Engineer: The target is the regulatory protein RecX from Gallaecimonas kandeliae: MLAQGWLDHYRYAESAVRRLLHKGYGPLRIQAELGQKGIPGPVGKAALEEAAPDWLEQAQNAYNRRFRDAAIQDKNDWAKRARYLASRGFEPAQIRAVLAKADRP
The starting nanobody, numbered sequentially along its chain, is: QVQLQESGGGVVGPGGSLRLACAFSGRTPRVPFWAWFRQTPGEERDFVAAITKGGKGTSYGDFVEGRFTITRDNAKNTVNLQMNFLKPEDTADYYCAALVIGPRGELKIYWGQGTQVTVSS

Modelled complex:
Amino acid sequence: MLAQGWLDHYRYAESAVRRLLHKGYGPLRIQAELGQKGIPGPVGKAALEEAAPDWLEQAQNAYNRRFRDAAIQDKNDWAKRARYLASRGFEPAQIRAVLAKADRP
Amino acid sequence: QVQLQESGGGVVGPGGSLRLACAFSGRTPRVPFWAWFRQTPGEERDFVAAITKGGKGTSYGDFVEGRFTITRDNAKNTVNLQMNFLKPEDTADYYCAALVIGPRGELKIYWGQGTQVTVSS
Repeated sequence: MLAQGWLDHYRYAESAVRRLLHKGYGPLRIQAELGQKGIPGPVGKAALEEAAPDWLEQAQNAYNRRFRDAAIQDKNDWAKRARYLASRGFEPAQIRAVLAKADRP
Repeated sequence: QVQLQESGGGVVGPGGSLRLACAFSGRTPRVPFWAWFRQTPGEERDFVAAITKGGKGTSYGDFVEGRFTITRDNAKNTVNLQMNFLKPEDTADYYCAALVIGPRGELKIYWGQGTQVTVSS
């Protein structure tokens, strides 16, 4: 009975995850969007696990689409780029990894 | 047709333990998540626990209060429910459910036929 509603939720979650990954969103943003639609946590996590994204690659792609090869200019620029990636829903470790790579000489 | 098979139900005294298992009979399909429900006569099924394919997405019904643990054995494609400190109010039929992705991407929920757990003095 309740599990039938989870089937409908999974169908929605599967489609939403594909769309949100294509838009360059990270795991926190995708889970939040699913939660706002009333998708049970396990169902949303299942859909995300089935998509099997490489989160570092996803974060790197989002960074490259926005900043390309522009060198990080200063601490304020670094913080601005971190806030952008956070707004896309990436986790702090993912953000730090991407920015550490971009900040290499 | 593929069916879910529950096992491990039985009769146990208060404070006792049981381990339920759930597996597909026949060919093993792709299963993004599993869940356990329980039902007493005249009531709707209550959510007990769920687990994702990767094992990291677990959830439990409030009445579980840390007494049950759901785990997944990916090699055997089975899901287990370890039930500890059982109380008479845990007496119910326990049903396994699985969300299955078919070869063409079709989604289905399979239900087992249930396994009875009876906790009595």

Analyst: Nothing here is measured in a lab; structures and outcomes alike are computed predictions.

Engineer: Would Pro32Ile/Lys53Arg make the binder better?

Analyst: Probably, yes, and this mutant becomes the working design. In CDR1, Ile32 lies against the target's Tyr10 and Glu50, as proline did. In CDR2, Arg53 keeps lysine's salt bridge to Glu50. The gains appear elsewhere, including a hydrogen bond from the binder's Gly105 backbone to target Arg11. That suggests better seating overall, though neither substitution can be credited alone.

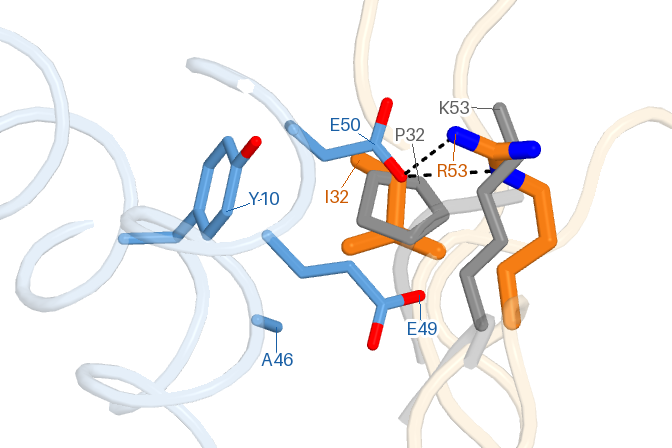
Pro32Ile/Lys53Arg beside Tyr10, Glu49 and Glu50, with old side chains gray, new ones orange and target residues blue. Throughout, dashed lines are the polar contacts of just the one model drawn; only those that persist from model to model count as bonds in the text.

Engineer: Suppose someone swapped in Arg53Tyr/Ser59Leu. Would that be an upgrade for binding?

Analyst: No, a large predicted downgrade, with no reliable placement on the target. Tyrosine lacks the charge for arginine's salt bridge to target Glu50, and leucine may crowd the spot where the small CDR2 serine meets target Pro42.

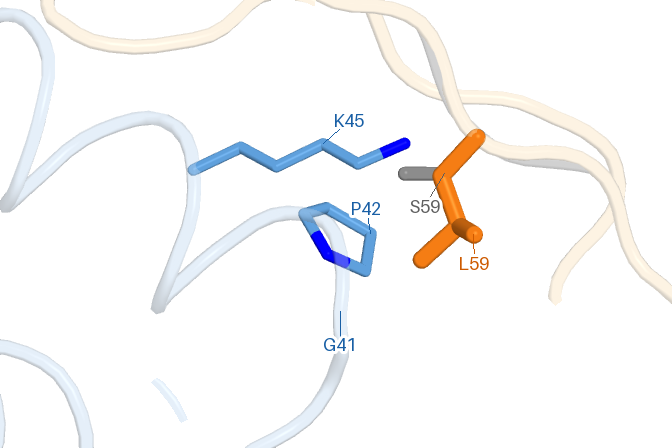
Ser59Leu near target Gly41, Pro42 and Lys45, overlaid on the earlier design's pose.

Engineer: What's the likely effect of Glu106Lys/Leu107Phe in CDR3?

Analyst: Likely a large loss in binding. Glu106 only grazes target Arg11, and lysine, which its positive charge may repel, finds no lasting partner. Phe107 keeps leucine's contacts with target Tyr10 and Arg11 but misses Leu7. The binder's Gly105 also loses its hydrogen bond.

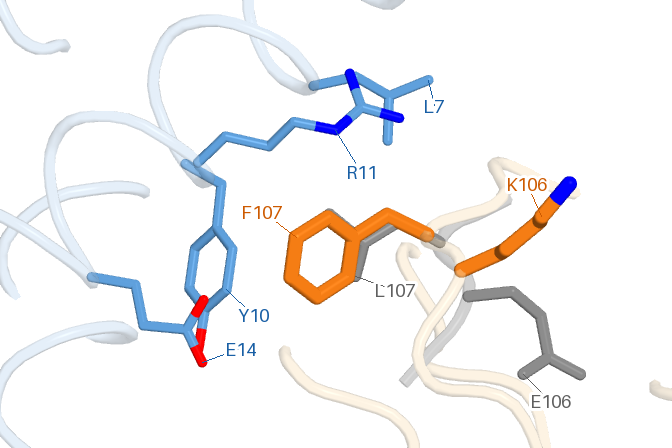
Glu106Lys/Leu107Phe with target Leu7, Tyr10, Arg11 and Glu14.

Engineer: Is Phe33Ala/Thr52Ser likely to strengthen binding?

Analyst: No, it probably weakens it greatly, and the complex becomes uncertain. In CDR1, Phe33 covers a hydrophobic patch of target Trp6, Val43 and Ala46, which alanine is presumably too short to fill. In CDR2, Thr52 rests against target Lys45 and Ala46 and hydrogen-bonds to Glu49; serine keeps the hydroxyl but gives up a methyl group.

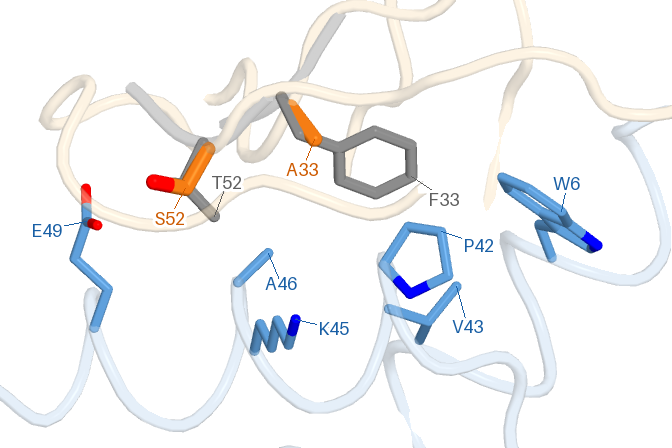
Phe33Ala/Thr52Ser near target Trp6, Val43, Ala46 and Glu49, overlaid on the earlier design's pose.

Engineer: In the computational model, does Phe33Leu/Ser59Thr tighten or loosen the complex?

Analyst: It tightens the modelled complex, so both substitutions join the working design. Leu33 retains target Trp6, Val43 and Ala46 and adds Pro42, so this patch doesn't seem to need an aromatic ring. Thr59 stays against Pro42 and gains a hydrogen bond to target Lys45. Either could be responsible.

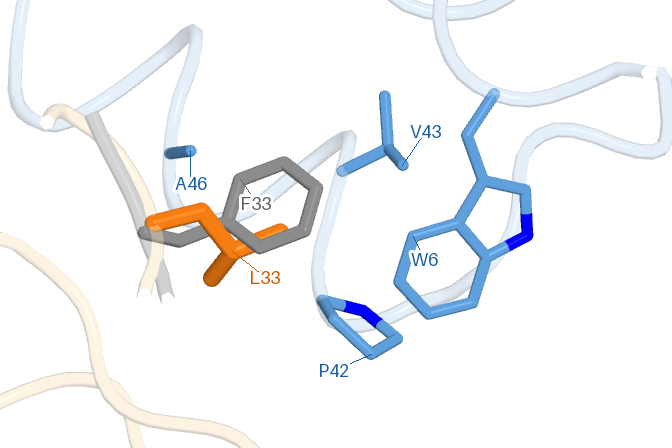
Phe33Leu among target Trp6, Pro42, Val43 and Ala46.

Engineer: Would Ala50Leu/Gly105Ser improve the binder?

Analyst: Probably not; the prediction looks far worse. Ala50 in CDR2 touches target Pro42. Leucine reaches Trp6 as well, but the binder's Leu33 loses Trp6, Pro42 and Val43, as though the two leucines compete for space. Ser105 also fails to keep glycine's backbone bond to target Arg11.

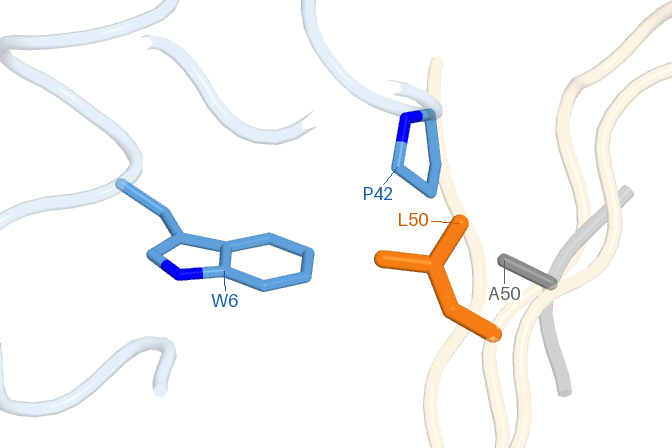
Ala50Leu next to target Trp6 and Pro42.

Engineer: Suppose we take Thr52Met/Thr59Lys. Is that an upgrade?

Analyst: No, a steep predicted downgrade, without a trustworthy binding arrangement. Both hydrogen-bonding hydroxyls go, Thr52's to target Glu49 and Thr59's to target Lys45. The replacements are longer, and Lys59 would bring like charges together near Lys45.

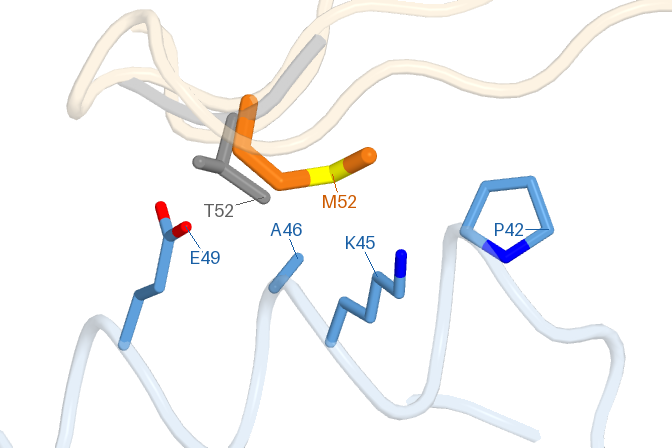
Thr52Met with target Pro42, Lys45, Ala46 and Glu49.

Engineer: What should I expect from Thr52Ser/Arg53Lys?

Analyst: Likely a loss in binding. Ser52 still hydrogen-bonds to target Glu49 but no longer touches Lys45. Lys53 keeps the Glu50 salt bridge without the backbone bond Arg53 makes to Glu49. The binder's Leu33, Phe37 and Phe47 also shed hydrophobic contacts, so even these conservative changes seem to disturb the fit.

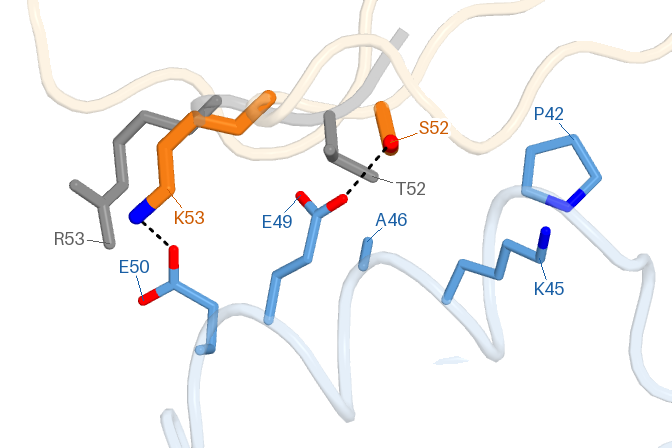
Thr52Ser/Arg53Lys beside target Lys45, Ala46, Glu49 and Glu50.

Engineer: Is Ile32Leu/Leu107Ala likely to strengthen binding?

Analyst: No, it probably weakens it. Leu32 meets target Tyr10 and Glu50 just as isoleucine does. Leu107 spans target Leu7, Tyr10 and Arg11, whereas alanine only brushes Leu7 and Arg11. That lost nonpolar surface is the likelier cause.

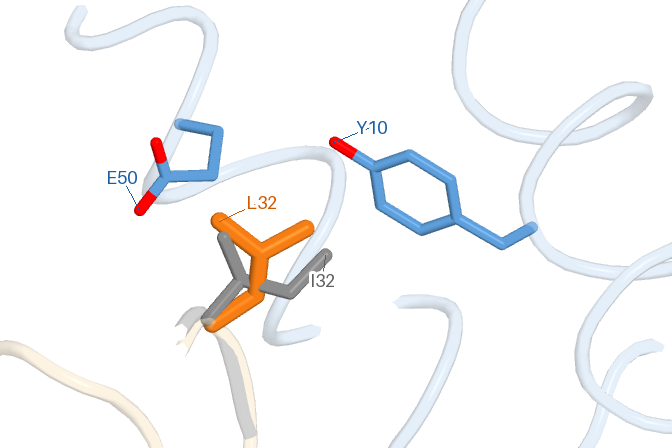
Ile32Leu with target Tyr10 and Glu50.

Engineer: Does Ile32His/Gly54Pro tighten or loosen the modelled complex?

Analyst: It loosens it greatly. His32 keeps isoleucine's partners and adds a hydrogen bond to target Tyr10, but Pro54 loses glycine's backbone bond to target Glu49. Proline has no amide hydrogen and restricts the loop, which may explain that. The binder shifts, its Arg30 losing a salt bridge to Glu50 and its Leu33 leaving Pro42 and Val43.

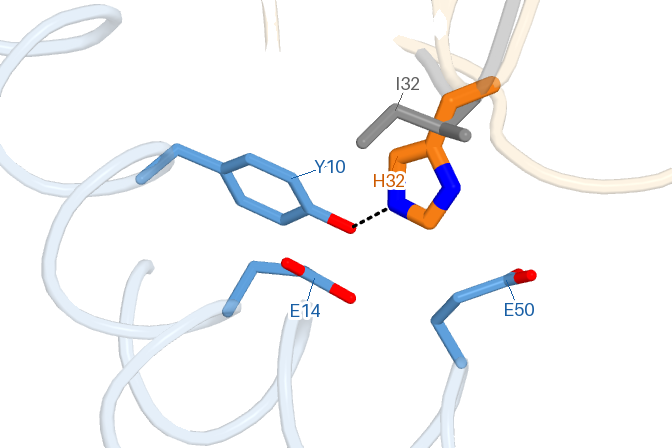
Ile32His near target Tyr10, Glu14 and Glu50, with the old binder overlaid on the new pose.

Engineer: Would Thr52Asn/Arg53Tyr make the binder better?

Analyst: Probably not; it looks far worse in the prediction. Asn52 only skims the target helix and lacks threonine's hydrogen bond to Glu49, so polarity alone seems insufficient. Tyr53 hardly reaches Glu49 and gives up both of arginine's polar links, including the Glu50 salt bridge.

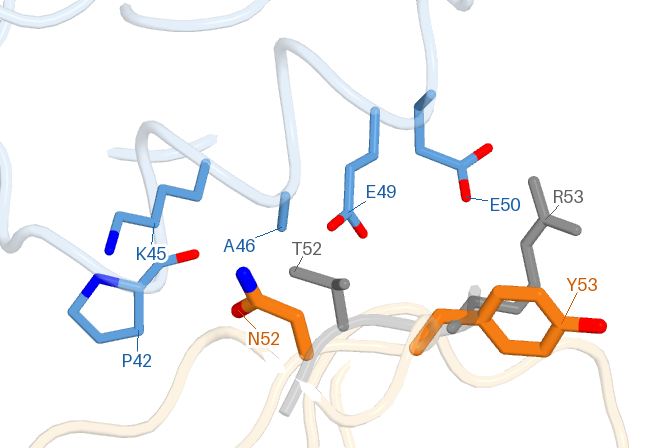
Thr52Asn/Arg53Tyr with target Lys45, Ala46, Glu49 and Glu50.

Engineer: Suppose someone swapped in Ile32Gly/Thr52Phe. Would that help?

Analyst: No, it is a major predicted downgrade, and the binder has no dependable position. Glycine removes the side chain that lies against target Tyr10 and Glu50. Phenylalanine cannot replace threonine's bond to Glu49 and is probably too bulky so near the target helix.

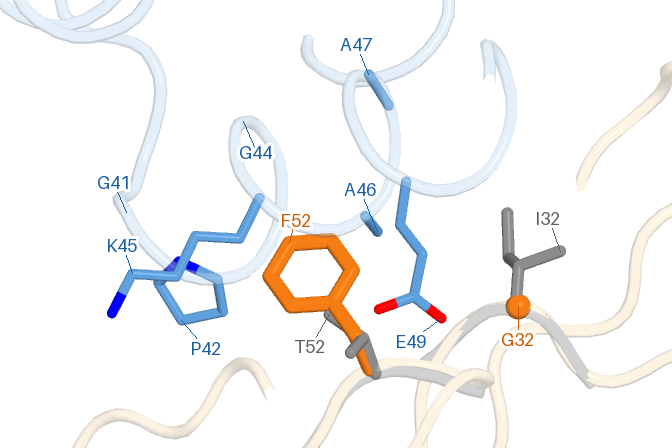
Ile32Gly/Thr52Phe near target Lys45, Ala46 and Glu49, overlaid on the earlier design's pose.

Engineer: What's the likely effect of Thr52Pro/Leu107Phe?

Analyst: Likely a large loss in binding. Pro52 touches target Glu49 without hydrogen-bonding, and the binder's nearby Thr58 and Thr59 lose their bonds to target Lys45. Phe107 keeps all of leucine's partners and adds target Glu14, so the damage more plausibly lies in CDR2.

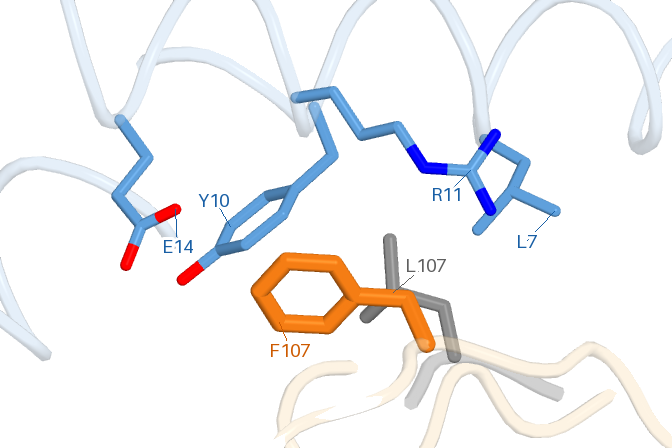
Leu107Phe against target Leu7, Tyr10, Arg11 and Glu14.

Engineer: Is Thr52Trp/Gly55Asp likely to strengthen binding?

Analyst: No, it probably weakens it severely, leaving the docking unresolved. Tryptophan is far larger than the threonine fitted against target Lys45 and Ala46. Gly55 sits just at the edge of target Glu49, where aspartate could add charge repulsion.

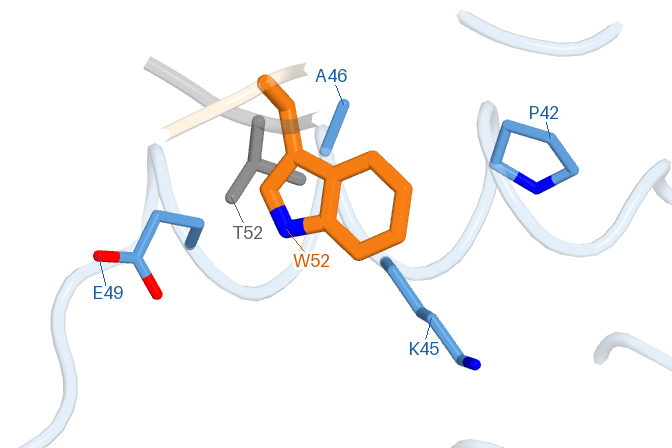
Thr52Trp with target Pro42, Lys45, Ala46 and Glu49.

Engineer: In the model, does Leu33Asp/Leu107Asn tighten or loosen the complex?

Analyst: It loosens it drastically, and no convincing arrangement emerges. Leu33 covers the target's Trp6 patch, and Leu107 lies across Leu7, Tyr10 and Arg11. The replacements resemble leucine in shape, but burying their charged or polar ends there is presumably costly.

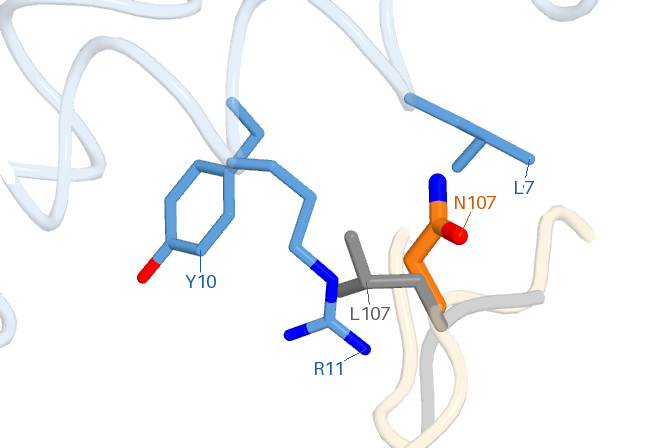
Leu107Asn near target Leu7, Tyr10 and Arg11, overlaid on the earlier design's pose.

Engineer: Would Arg53Ile/Gly105Gln make a better binder?

Analyst: Probably not; it is predicted to be worse. Ile53 keeps the backbone bond to target Glu49 but cannot form the Glu50 salt bridge. Gln105, like serine before it, loses the link to target Arg11, hinting that this loop relies on glycine's flexibility.

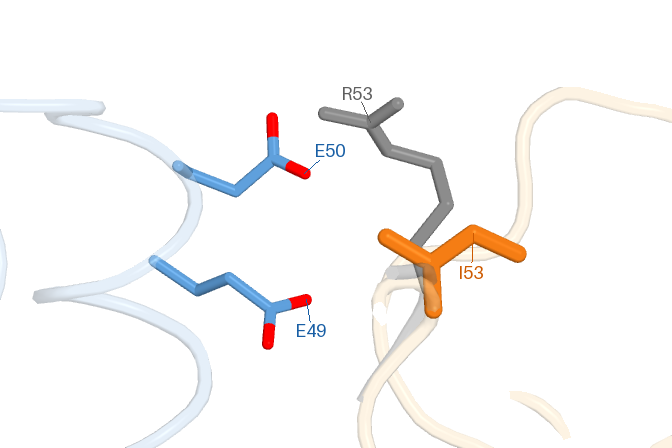
Arg53Ile beside target Glu49 and Glu50.

Engineer: Suppose we use Leu33Ala/Arg53Lys. Is that an upgrade?

Analyst: No, a large predicted downgrade, with the binder's placement in doubt. Lysine can pair with target Glu50, as earlier designs show, so suspicion falls on Ala33, which would leave the surface around target Trp6, Pro42 and Val43 underfilled.

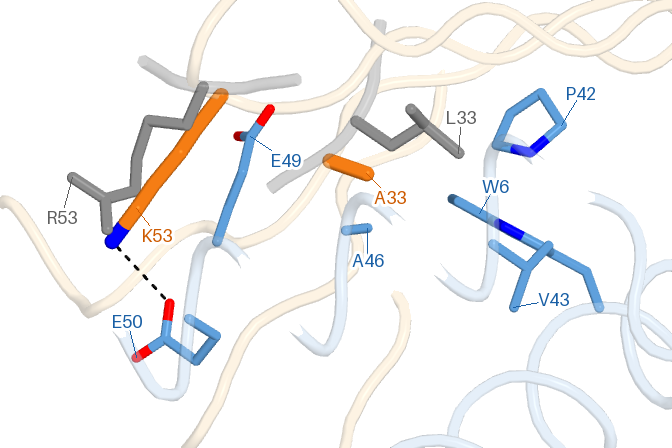
Leu33Ala/Arg53Lys with target Trp6, Val43, Glu49 and Glu50.

Engineer: What's the likely effect of Ile32Met/Ile109Asn?

Analyst: Likely a large loss, with the binder shifting position. Met32 trades target Tyr10 and Glu50 for Glu14. In CDR3, Ile109 covers target Leu2, Ala3 and Leu7; asparagine keeps only Leu7 and hydrogen-bonds to Gln4. That bond apparently cannot offset the losses, which include binder Arg30's salt bridge and Leu33's hold on Pro42 and Val43.

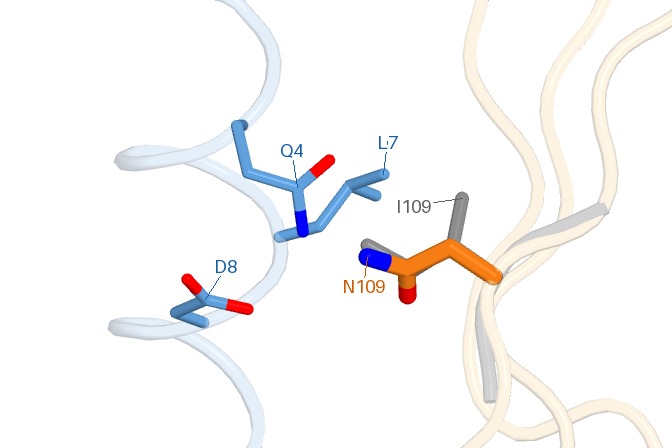
Ile109Asn near target Gln4, Leu7 and Asp8, with the old binder overlaid on the new pose.

Engineer: Is Ile32Leu/Thr58Tyr likely to strengthen binding?

Analyst: Yes, likely, and it becomes the working design. Leu32 preserves the contacts with target Tyr10 and Glu50. In CDR2, Tyr58 exchanges threonine's backbone bond to target Lys45 for contact with Gly41 and Pro42, while the binder's Lys56 settles against Lys45. Some contacts go, including Arg53's backbone bond to Glu49. A ring covering that compact glycine-proline surface plausibly helps, but no mutant isolates it.

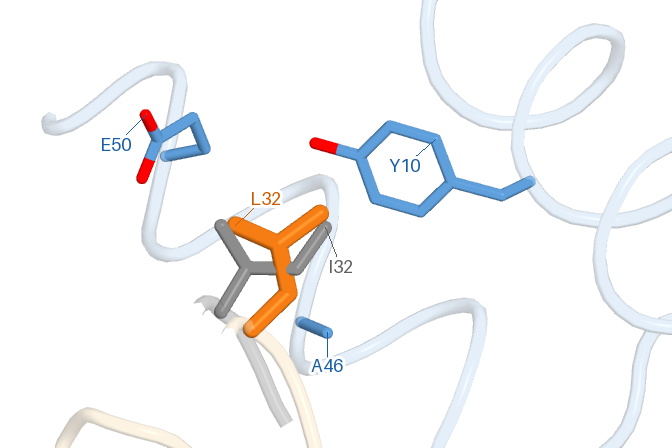
Ile32Leu with target Tyr10, Ala46 and Glu50.

Engineer: Which design is best overall?

Analyst: That last mutant, carrying Pro32Leu/Phe33Leu/Lys53Arg/Thr58Tyr/Ser59Thr relative to the start. It is predicted to bind far better than the starting nanobody, with a confidently modelled interface. Its sequence is: QVQLQESGGGVVGPGGSLRLACAFSGRTPRVLLWAWFRQTPGEERDFVAAITRGGKGYTYGDFVEGRFTITRDNAKNTVNLQMNFLKPEDTADYYCAALVIGPRGELKIYWGQGTQVTVSS

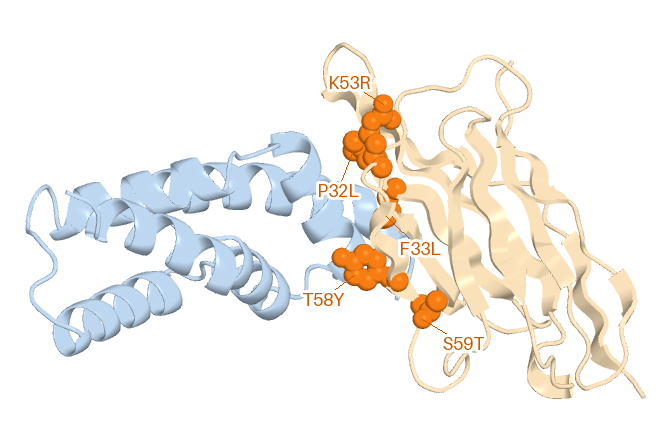
The whole final complex, target pale blue and binder pale orange, with side chains that differ from the start as orange spheres.

Engineer: What does this target want from a binder?

Analyst: The predictions favor hydrophobic coverage of its helices, bordered by polar links. Binder Leu33 covers target Trp6, Pro42 and Val43, with framework Phe37 and Phe47 also on Trp6 and a small Ala50 alongside. Leucine or isoleucine at binder position 32 suits target Tyr10, while Leu107 and Ile109 cover the stretch from target Ala3 to Arg11.

For the polar links, they favor binder Thr52 and the Gly54 backbone facing target Glu49, Arg30 and Arg53 facing Glu50, and the Gly105 backbone facing Arg11. Tyr58 and Thr59 suit the region around target Pro42.

Since every mutant pairs two substitutions, individual preferences remain inferences. Still, the predictions argue against replacing Thr52, Gly54 or Gly105, enlarging Ala50, removing the positive charge at 53, placing long side chains at 59, making 33 or 107 tiny, or making 33, 107 or 109 polar.